# Tuning a minibinder against a bacterial ABC transporter-like protein

The starting design is a 68-residue, three-helix minibinder that sits against a bacterial ABC transporter-like protein.

Target sequence: MIEIVGLTKVFSEKIIAVDNIDLKINEGKVVGFLGPNGAGKTTTLNMIVGLCKPTSGKIFINGIDVREEPEKVKKVIGFVPDEPLLFEKITGISYLNFICDIFEVPLEERRKRGGWLLQAFKLLDAIKDPISTYSHGMRQKLALISALIHKPKILILDEPIVGLDPESASILKQIMKRHASNGNLVFFTTHIMEIAEKICDEIAIIDKGKIVFQGTINELRQLKGDKSLEQLFLEVTKSENEEIDFSFLD

Starting binder: SILERIRAVKKKLLDAVVKEVSSSKEGRERLKRFVRRELGKFEDIADDMDEEARKELMKFKAQHWALL

Modelled complex:
């Protein structure tokens, strides 16, 4: 469970990145965190995982205050940032073993889970190669494998689908749904509304640092009309109010 | 500049990881202490630095979250 209470982040020159938000995300769900660029998504994720100190408010992971017991919280989180940068001069297998050492994953478990994850993401043939030879998609796969291998209860994923080939994106979506169905939690960002519509049990929409909606997509449709999530998102963030004359194309 | 200081720490970390990745538990603890110390130097100014430097610092911290 993720619980956010009165969370605010202000940067210098009075930039309010997150403005007194409250959010409660229960176990057993795939939850999409949606919003325009600059709305506060990444800042909120960084505070949840303990990388960024709130100006005010509290964050609890399974009832544990992120600021008071950060090591306990880290053990239950699998985190993938928007742009993972791996240690390019070492092999994929050396990186994966290094992550397993940090999270104290037993050798038998890293072989079993590592093997399944490498096969699922089709990275087994490349894992002994230097990370410098990996494509962007391969680096994303290794970051996902590394986040999953220590058996986190809560997946925190910033734009995790971007850069994946269709087969790997499908595998990730299945992992996310299975993780939730096992009573665990997935909290992820995406700008791809079609993906959110297919896999999210719940969404939260942040705009200008404030939560403007939380609930199911069906609940949002009941409030705003039977429209695509993309149309509903644009309406809720006021993007649909802009009128553009496209006659310059004529 | 602050951005150049962040990039210098990033290079130091990459060199340190190559050295320590196949080492003992003590080597991993040295690496964790190194990362926390070097990034801790920015904590007093983290909210006050310009947007480009702030984004670079946060991206670097996020990429090394496991060590922090």
């Amino acid at each position: 469970m993720i619980e956010i209470v009165g969370l605010t982040k202000v940067f210098s020159e009075k930039i309010i990145a997150v403005d007194n938000i409250d959010l409660k995300i229960n176990e057993g769900k795939v939850v999409g965190f949606l919003g325009p660029n600059g709305a506060g998504k990444t800042t909120t994720l960084n505070m949840i995982v303990g990388l960024c100190k709130p100006t005010s408010g509290k964050i609890f992971i399974n009832g544990i205050d992120v600021r008071e017991e950060p090591e306990k919280v880290k053990k239950v989180i699998g985190f993938v940032p928007d742009e993972p940068l791996l240690f390019e001069k070492i092999t994929g297998i050396s990186y994966l073993n290094f992550i397993c050492d940090i999270f104290e994953v037993p050798l038998e478990e890293r072989r079993k889970r590592g093997g399944w994850l490498l096969q699922a993401f089709k990275l087994l043939d490349a894992i002994k190669d230097p990370i410098s030879t990996y494509s962007h998609g391969m680096r994303q796969k290794l970051a996902l494998i590394s986040a999953l291998i220590h058996k986190p209860k809560i997946l925190i994923l910033d734009e995790p689908i971007v850069g994946l080939d269709p087969e790997s994106a499908s595998i990730l979506k299945q992992i996310m749904k299975r993780h939730a169905s096992n009573g665990n939690l997935v909290f992820f960002t995406t700008h791809i509304m079609e993906i959110a519509e297919k896999i999210c049990d719940e969404i939260a929409i942040i705009d200008k640092g404030k939560i403007v909606f939380q609930g199911t997509i069906n609940e949002l449709r009941q409030l705003k009309g039977d429209k695509s999530l993309e149309q509903l998102f644009l309406e809720v963030t006021k993007s649909e109010n802009e009128e553009i004359d496209f006659s310059f194309l004529d | 500049s602050i951005l150049e200081r962040i990039r210098a720490v990033k290079k130091k970390l990459l060199d340190a990881v190559v050295k320590e990745v196949s080492s003992s538990k003590e080597g991993r603890e040295r690496l964790k202490r190194f990362v926390r110390r070097e990034l801790g130097k920015f904590e007093d100014i983290a909210d006050d630095m310009d947007e480009e430097a702030r984004k670079e610092l946060m991206k670097f911290k996020a990429q090394h979250w496991a060590l922090l």

The binder's first two helices cover target Phe87, Ile90 and Phe98, while its third runs along a largely nonpolar surface that includes target Leu51, Phe79 and Ile102. Binder Arg28, Arg36, Asp47 and Lys59 form salt bridges with target Asp101, Glu71, Lys9 and Glu83, respectively.

All structures and binding outcomes here are computational predictions, presumably reasonable guesses but not measured results. Each mutant is built on and compared with the reference, the best design so far.

## Ser22→His

What happens when a small serine in the binder's first loop becomes histidine?

Ser22→His is expected to enhance affinity, and this mutant becomes the reference. Serine had no lasting contact, whereas histidine grazes target Ser94, and binder Lys25 gains a salt bridge with target Glu104. The larger side chain may help settle the loop.

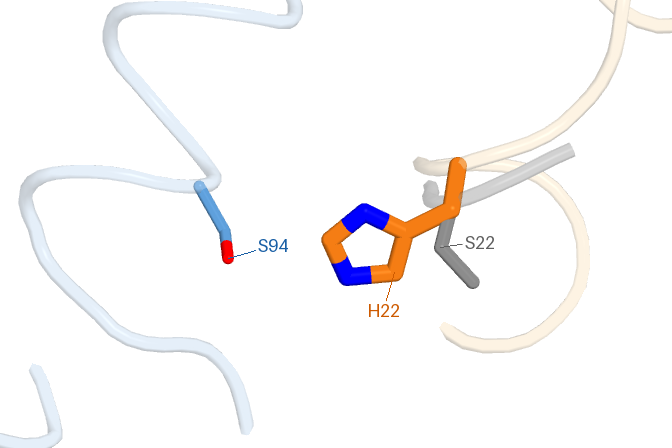
Ser22→His beside target Ser94, with the old side chain gray, the new one orange and the target blue. Throughout, dashed lines are the polar contacts of just the one model drawn; some don't hold up in repeat predictions, and the text doesn't count them.

## Lys25→Asn

Does removing this charge from helix 2 matter?

Predicted affinity holds steady, so the reference keeps lysine. Asparagine loses the salt bridge to target Glu104 and finds no replacement, which suggests that this bridge was not the main benefit of His22.

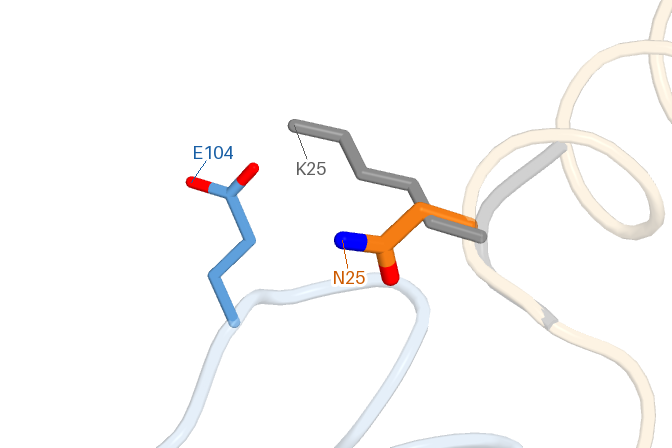
Lys25→Asn near target Glu104.

## Glu20→Asn

How does a neutral amide compare with an acid late in helix 1?

Glu20→Asn is predicted to boost binding and is carried forward. Both side chains merely skim target Phe98, so the contacts do not explain the gain.

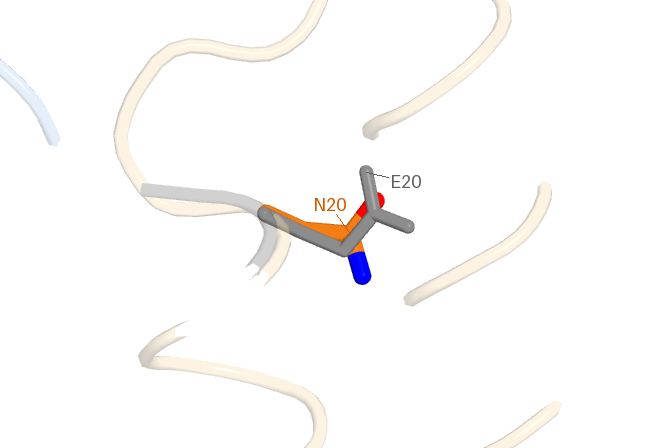
Glu20→Asn, with no target residue near enough to draw.

## Leu14→Asp/Phe60→Val

What follows from adding an acid to helix 1 while shrinking a side chain in helix 3?

The pair is expected to enhance affinity, and both edits enter the reference. Leu14 rested against target Phe87, which aspartate only brushes. Val60 lightly meets target Leu85, whereas phenylalanine had no stable partner.

Helix 3 also rearranges its contacts. Binder Lys59 shifts its packing from target Glu83 to Leu85, and binder Gln63 moves its hydrogen bond from the backbone of target Glu83 to that of Leu86. This mutant alone cannot assign credit to either edit.

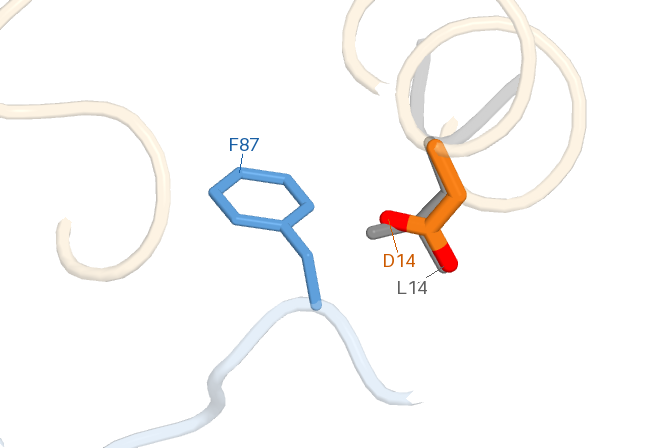
Leu14→Asp beside target Phe87.

## Lys10→Val

What does a short, nonpolar residue do earlier in helix 1?

Lys10→Val leaves predicted binding about the same and is set aside. Lysine's faint contact with target Leu85 disappears, and a new salt bridge between binder Asp14 and target Lys89 brings no net benefit.

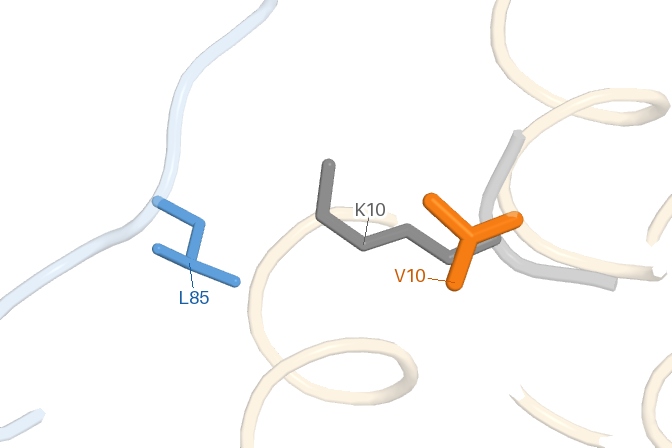
Lys10→Val near target Leu85.

## Arg54→Phe

How does an aromatic ring fare in place of this helix 3 arginine?

Little change in affinity is expected, and arginine stays. Either side chain lies against target Phe11, so arginine's long, flat-ended side chain may already supply enough surface.

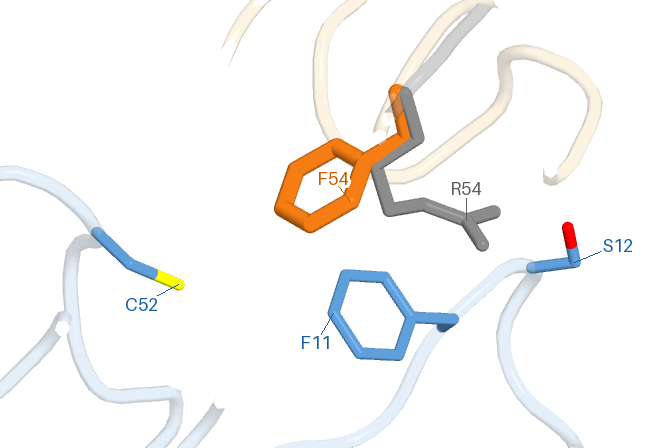
Arg54→Phe with target Phe11, Ser12 and Cys52.

## Asp47→Val

What if this acid in the loop before helix 3 becomes valine?

Modelled binding is essentially unchanged, and the edit is dropped. Valine gives up the salt bridge with target Lys9 and the packing against Phe11, but preserves the backbone hydrogen bonding to Ser12. The charge appears dispensable.

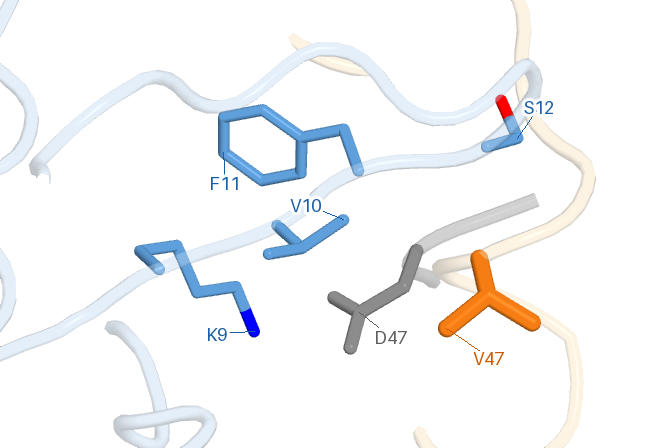
Asp47→Val alongside target Lys9, Val10, Phe11 and Ser12.

## Asp14→Ile/Ala62→Ile

What comes of placing isoleucines in helices 1 and 3?

The pair is predicted to be neutral for binding, so neither is kept. Ile14 sits more fully against target Phe87 than aspartate did. Ile62 reaches target Leu51 and Leu85 as well as alanine's partner, Pro81, while binder Lys61 loses its packing against Leu51. More nonpolar contact does not guarantee improvement.

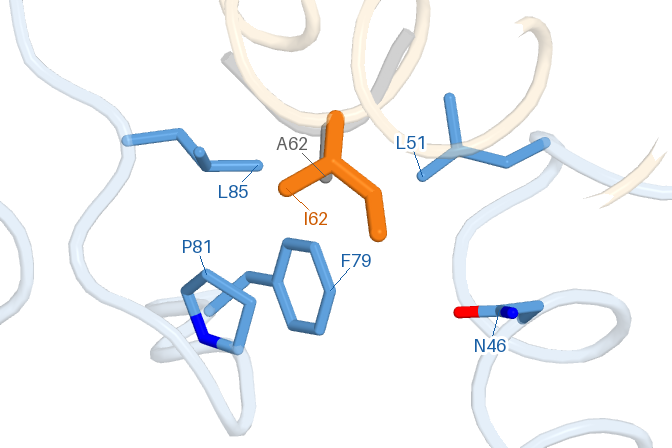
Ala62→Ile among target Asn46, Leu51, Phe79, Pro81 and Leu85.

## His64→Val

Does exchanging this helix 3 ring for a branched side chain make a difference?

Expected affinity stays level, and histidine remains. Both residues lean on target Phe87, so this contact does not seem to require a ring.

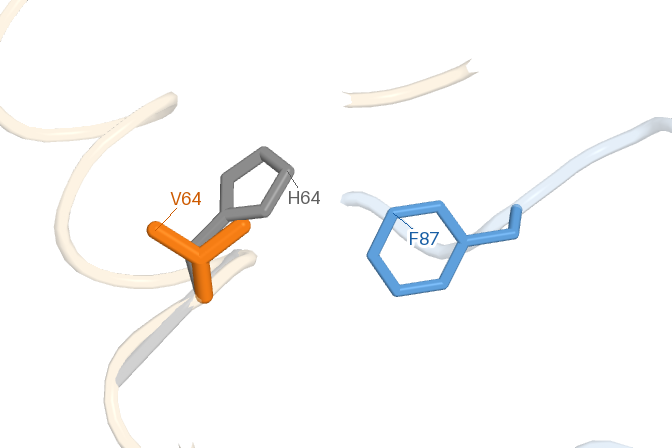
His64→Val beside target Phe87.

## Asp48→Thr

How does the binder respond to threonine at this loop position?

Predicted binding hardly moves, leaving the reference as it is. Aspartate and threonine each just graze target Ser12, consistent with a peripheral site.

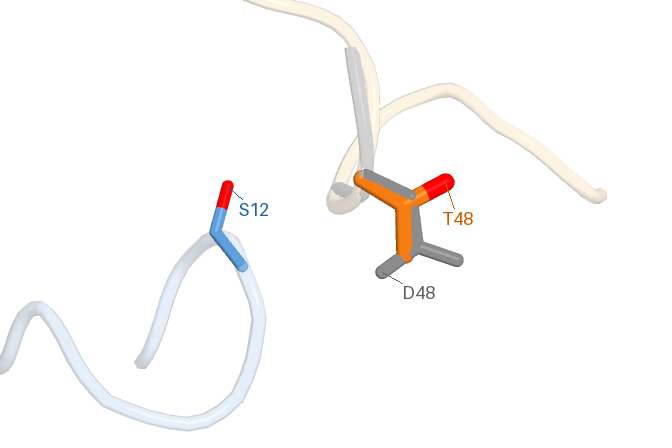
Asp48→Thr near target Ser12.

## Trp65→Asp/Leu67→Ile

What happens when helix 3 trades tryptophan for an acid and leucine for its isomer?

The mutant is expected to bind about as well as the reference and is not adopted. Trp65 lay against target Val49, Leu51, Lys74, Ile77 and Phe79, and hydrogen-bonded to the Val49 backbone. Aspartate retains only Phe79. Ile67 keeps leucine's contacts with target Phe98 and Ile102. The contacts do not explain why so large a loss is tolerated.

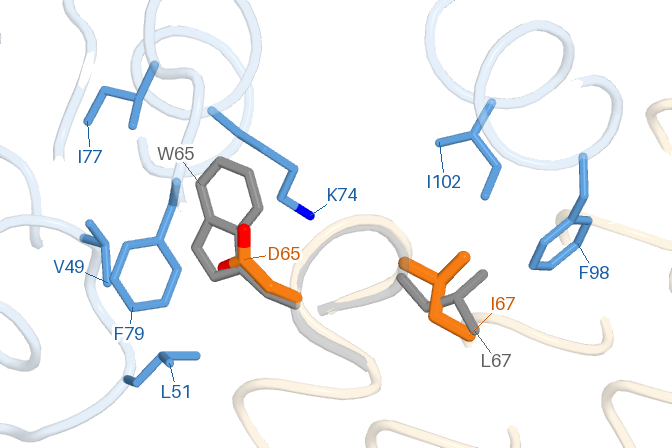
Trp65→Asp/Leu67→Ile with target Val49, Leu51, Lys74, Ile77, Phe79, Phe98 and Ile102.

## Leu68→Ile

Does the branching of the binder's terminal residue matter?

Computed affinity is much the same, so leucine stays. Isoleucine turns glancing contacts into packing against target Leu51 and a backbone hydrogen bond with Lys74. A chain end may be too mobile to profit from them.

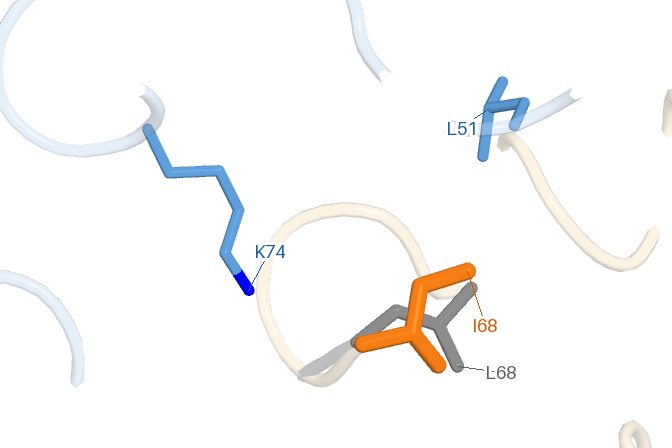
Leu68→Ile beside target Leu51 and Lys74.

## Asp14→Leu

What if leucine returns to helix 1 while Val60 stays?

No real shift in binding is predicted, and the reference retains aspartate. Leucine again rests on target Phe87, while binder Val18 loses contact with target Ile90. Since either residue serves at position 14, the earlier paired gain probably came from Phe60→Val, perhaps by letting helix 3 settle differently.

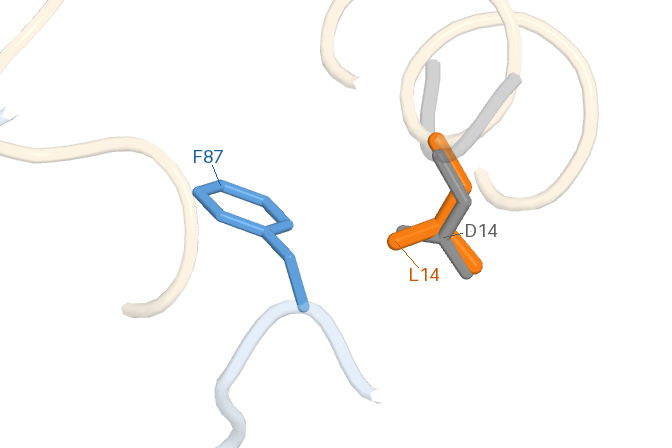
Asp14→Leu beside target Phe87.

## Asp48→Ile/Ala62→Thr

How does a nonpolar loop residue combine with threonine in helix 3?

Affinity is expected to stay similar, and neither edit is carried forward. Ile48, like aspartate, only skims target Ser12. Thr62 adds target Leu51 and Phe79 to the existing Pro81 contact, but binder Lys59 loses its salt bridge with target Glu83. These changes may cancel, or each may matter little.

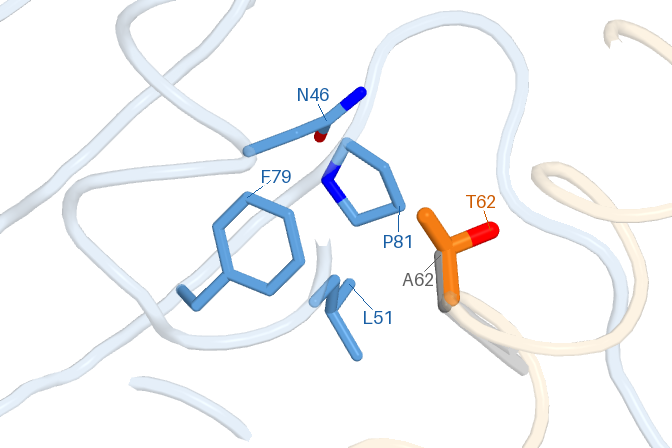
Ala62→Thr among target Asn46, Leu51, Phe79 and Pro81.

## Gln63→Leu/Ala66→Val

What results from making helix 3 more hydrophobic?

Predicted binding is on a par with the reference, which stands. Leu63 keeps glutamine's contacts with target Leu85 and Phe87 but replaces the hydrogen bond to the Leu86 backbone with packing. Val66 adds target Ile99 to Ile102 and Phe103, yet loses alanine's backbone hydrogen bond to Lys74. The exchange looks roughly even.

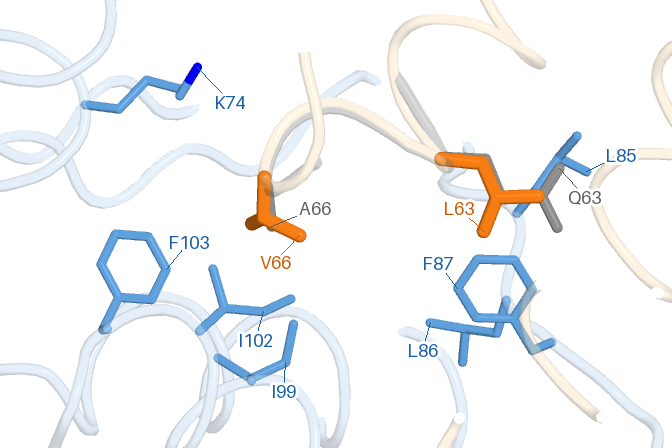
Gln63→Leu/Ala66→Val with target Lys74, Leu85, Leu86, Phe87, Ile99, Ile102 and Phe103.

## Trp65→Tyr

How does a smaller aromatic residue perform at this helix 3 site?

Trp65→Tyr is expected neither to enhance nor to reduce affinity appreciably, so tryptophan stays. Tyrosine covers the same target residues without the hydrogen bond to the Val49 backbone, again suggesting that this bond is optional.

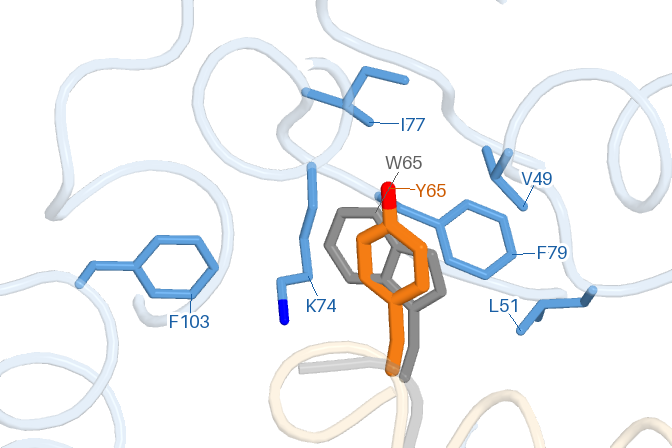
Trp65→Tyr among target Val49, Leu51, Lys74, Ile77, Phe79 and Phe103.

## Leu14→Asp/Glu20→Asn/Ser22→His/Phe60→Val

The best design overall carries these four edits and is predicted to bind far better than the start.

Final binder: SILERIRAVKKKLDDAVVKNVHSSKEGRERLKRFVRRELGKFEDIADDMDEEARKELMKVKAQHWALL

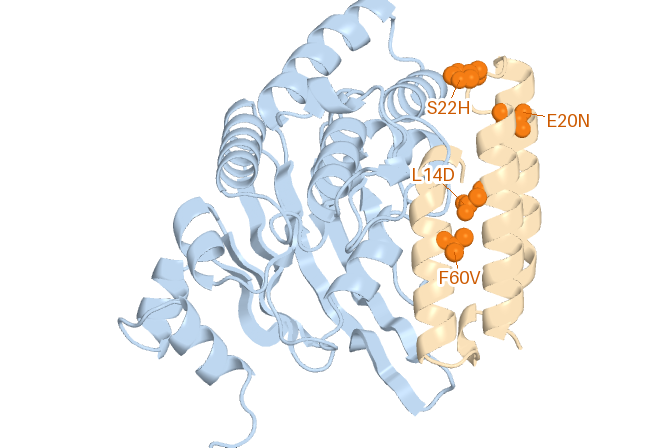
The final complex, with the target pale blue, the binder pale orange and side chains that differ from the start as orange spheres.

## What this target wants

The predictions favor a binder that covers the target's nonpolar surface and pairs with nearby charges. Aliphatic binder residues Val17, Val18, Val21 and Leu31 cover target Phe87, Ile90 and Phe98. Binder positions 61 to 67 span the surface around target Leu51, Phe79, Leu85 and Ile102. Basic residues at binder positions 28, 36 and 59 meet target acids, although neither they nor that aliphatic group were varied.

Helix 3 accepts a range of side chains in the combinations tried: small or branched at 62 and 66, polar or aliphatic at 63 and 64, aliphatic at 67, and aromatic or even acidic at 65. The predicted affinity gains instead involve residues with little direct contact, favoring histidine over serine at 22, asparagine over glutamate at 20 and, probably, valine over phenylalanine at 60.

Avoid returning to the starting residues at those three sites, and avoid judging an edit by its contacts alone. Extra packing at 14, 62 or 68 is not predicted to boost binding, and removing the salt bridge at 25 or 47 is not predicted to diminish it.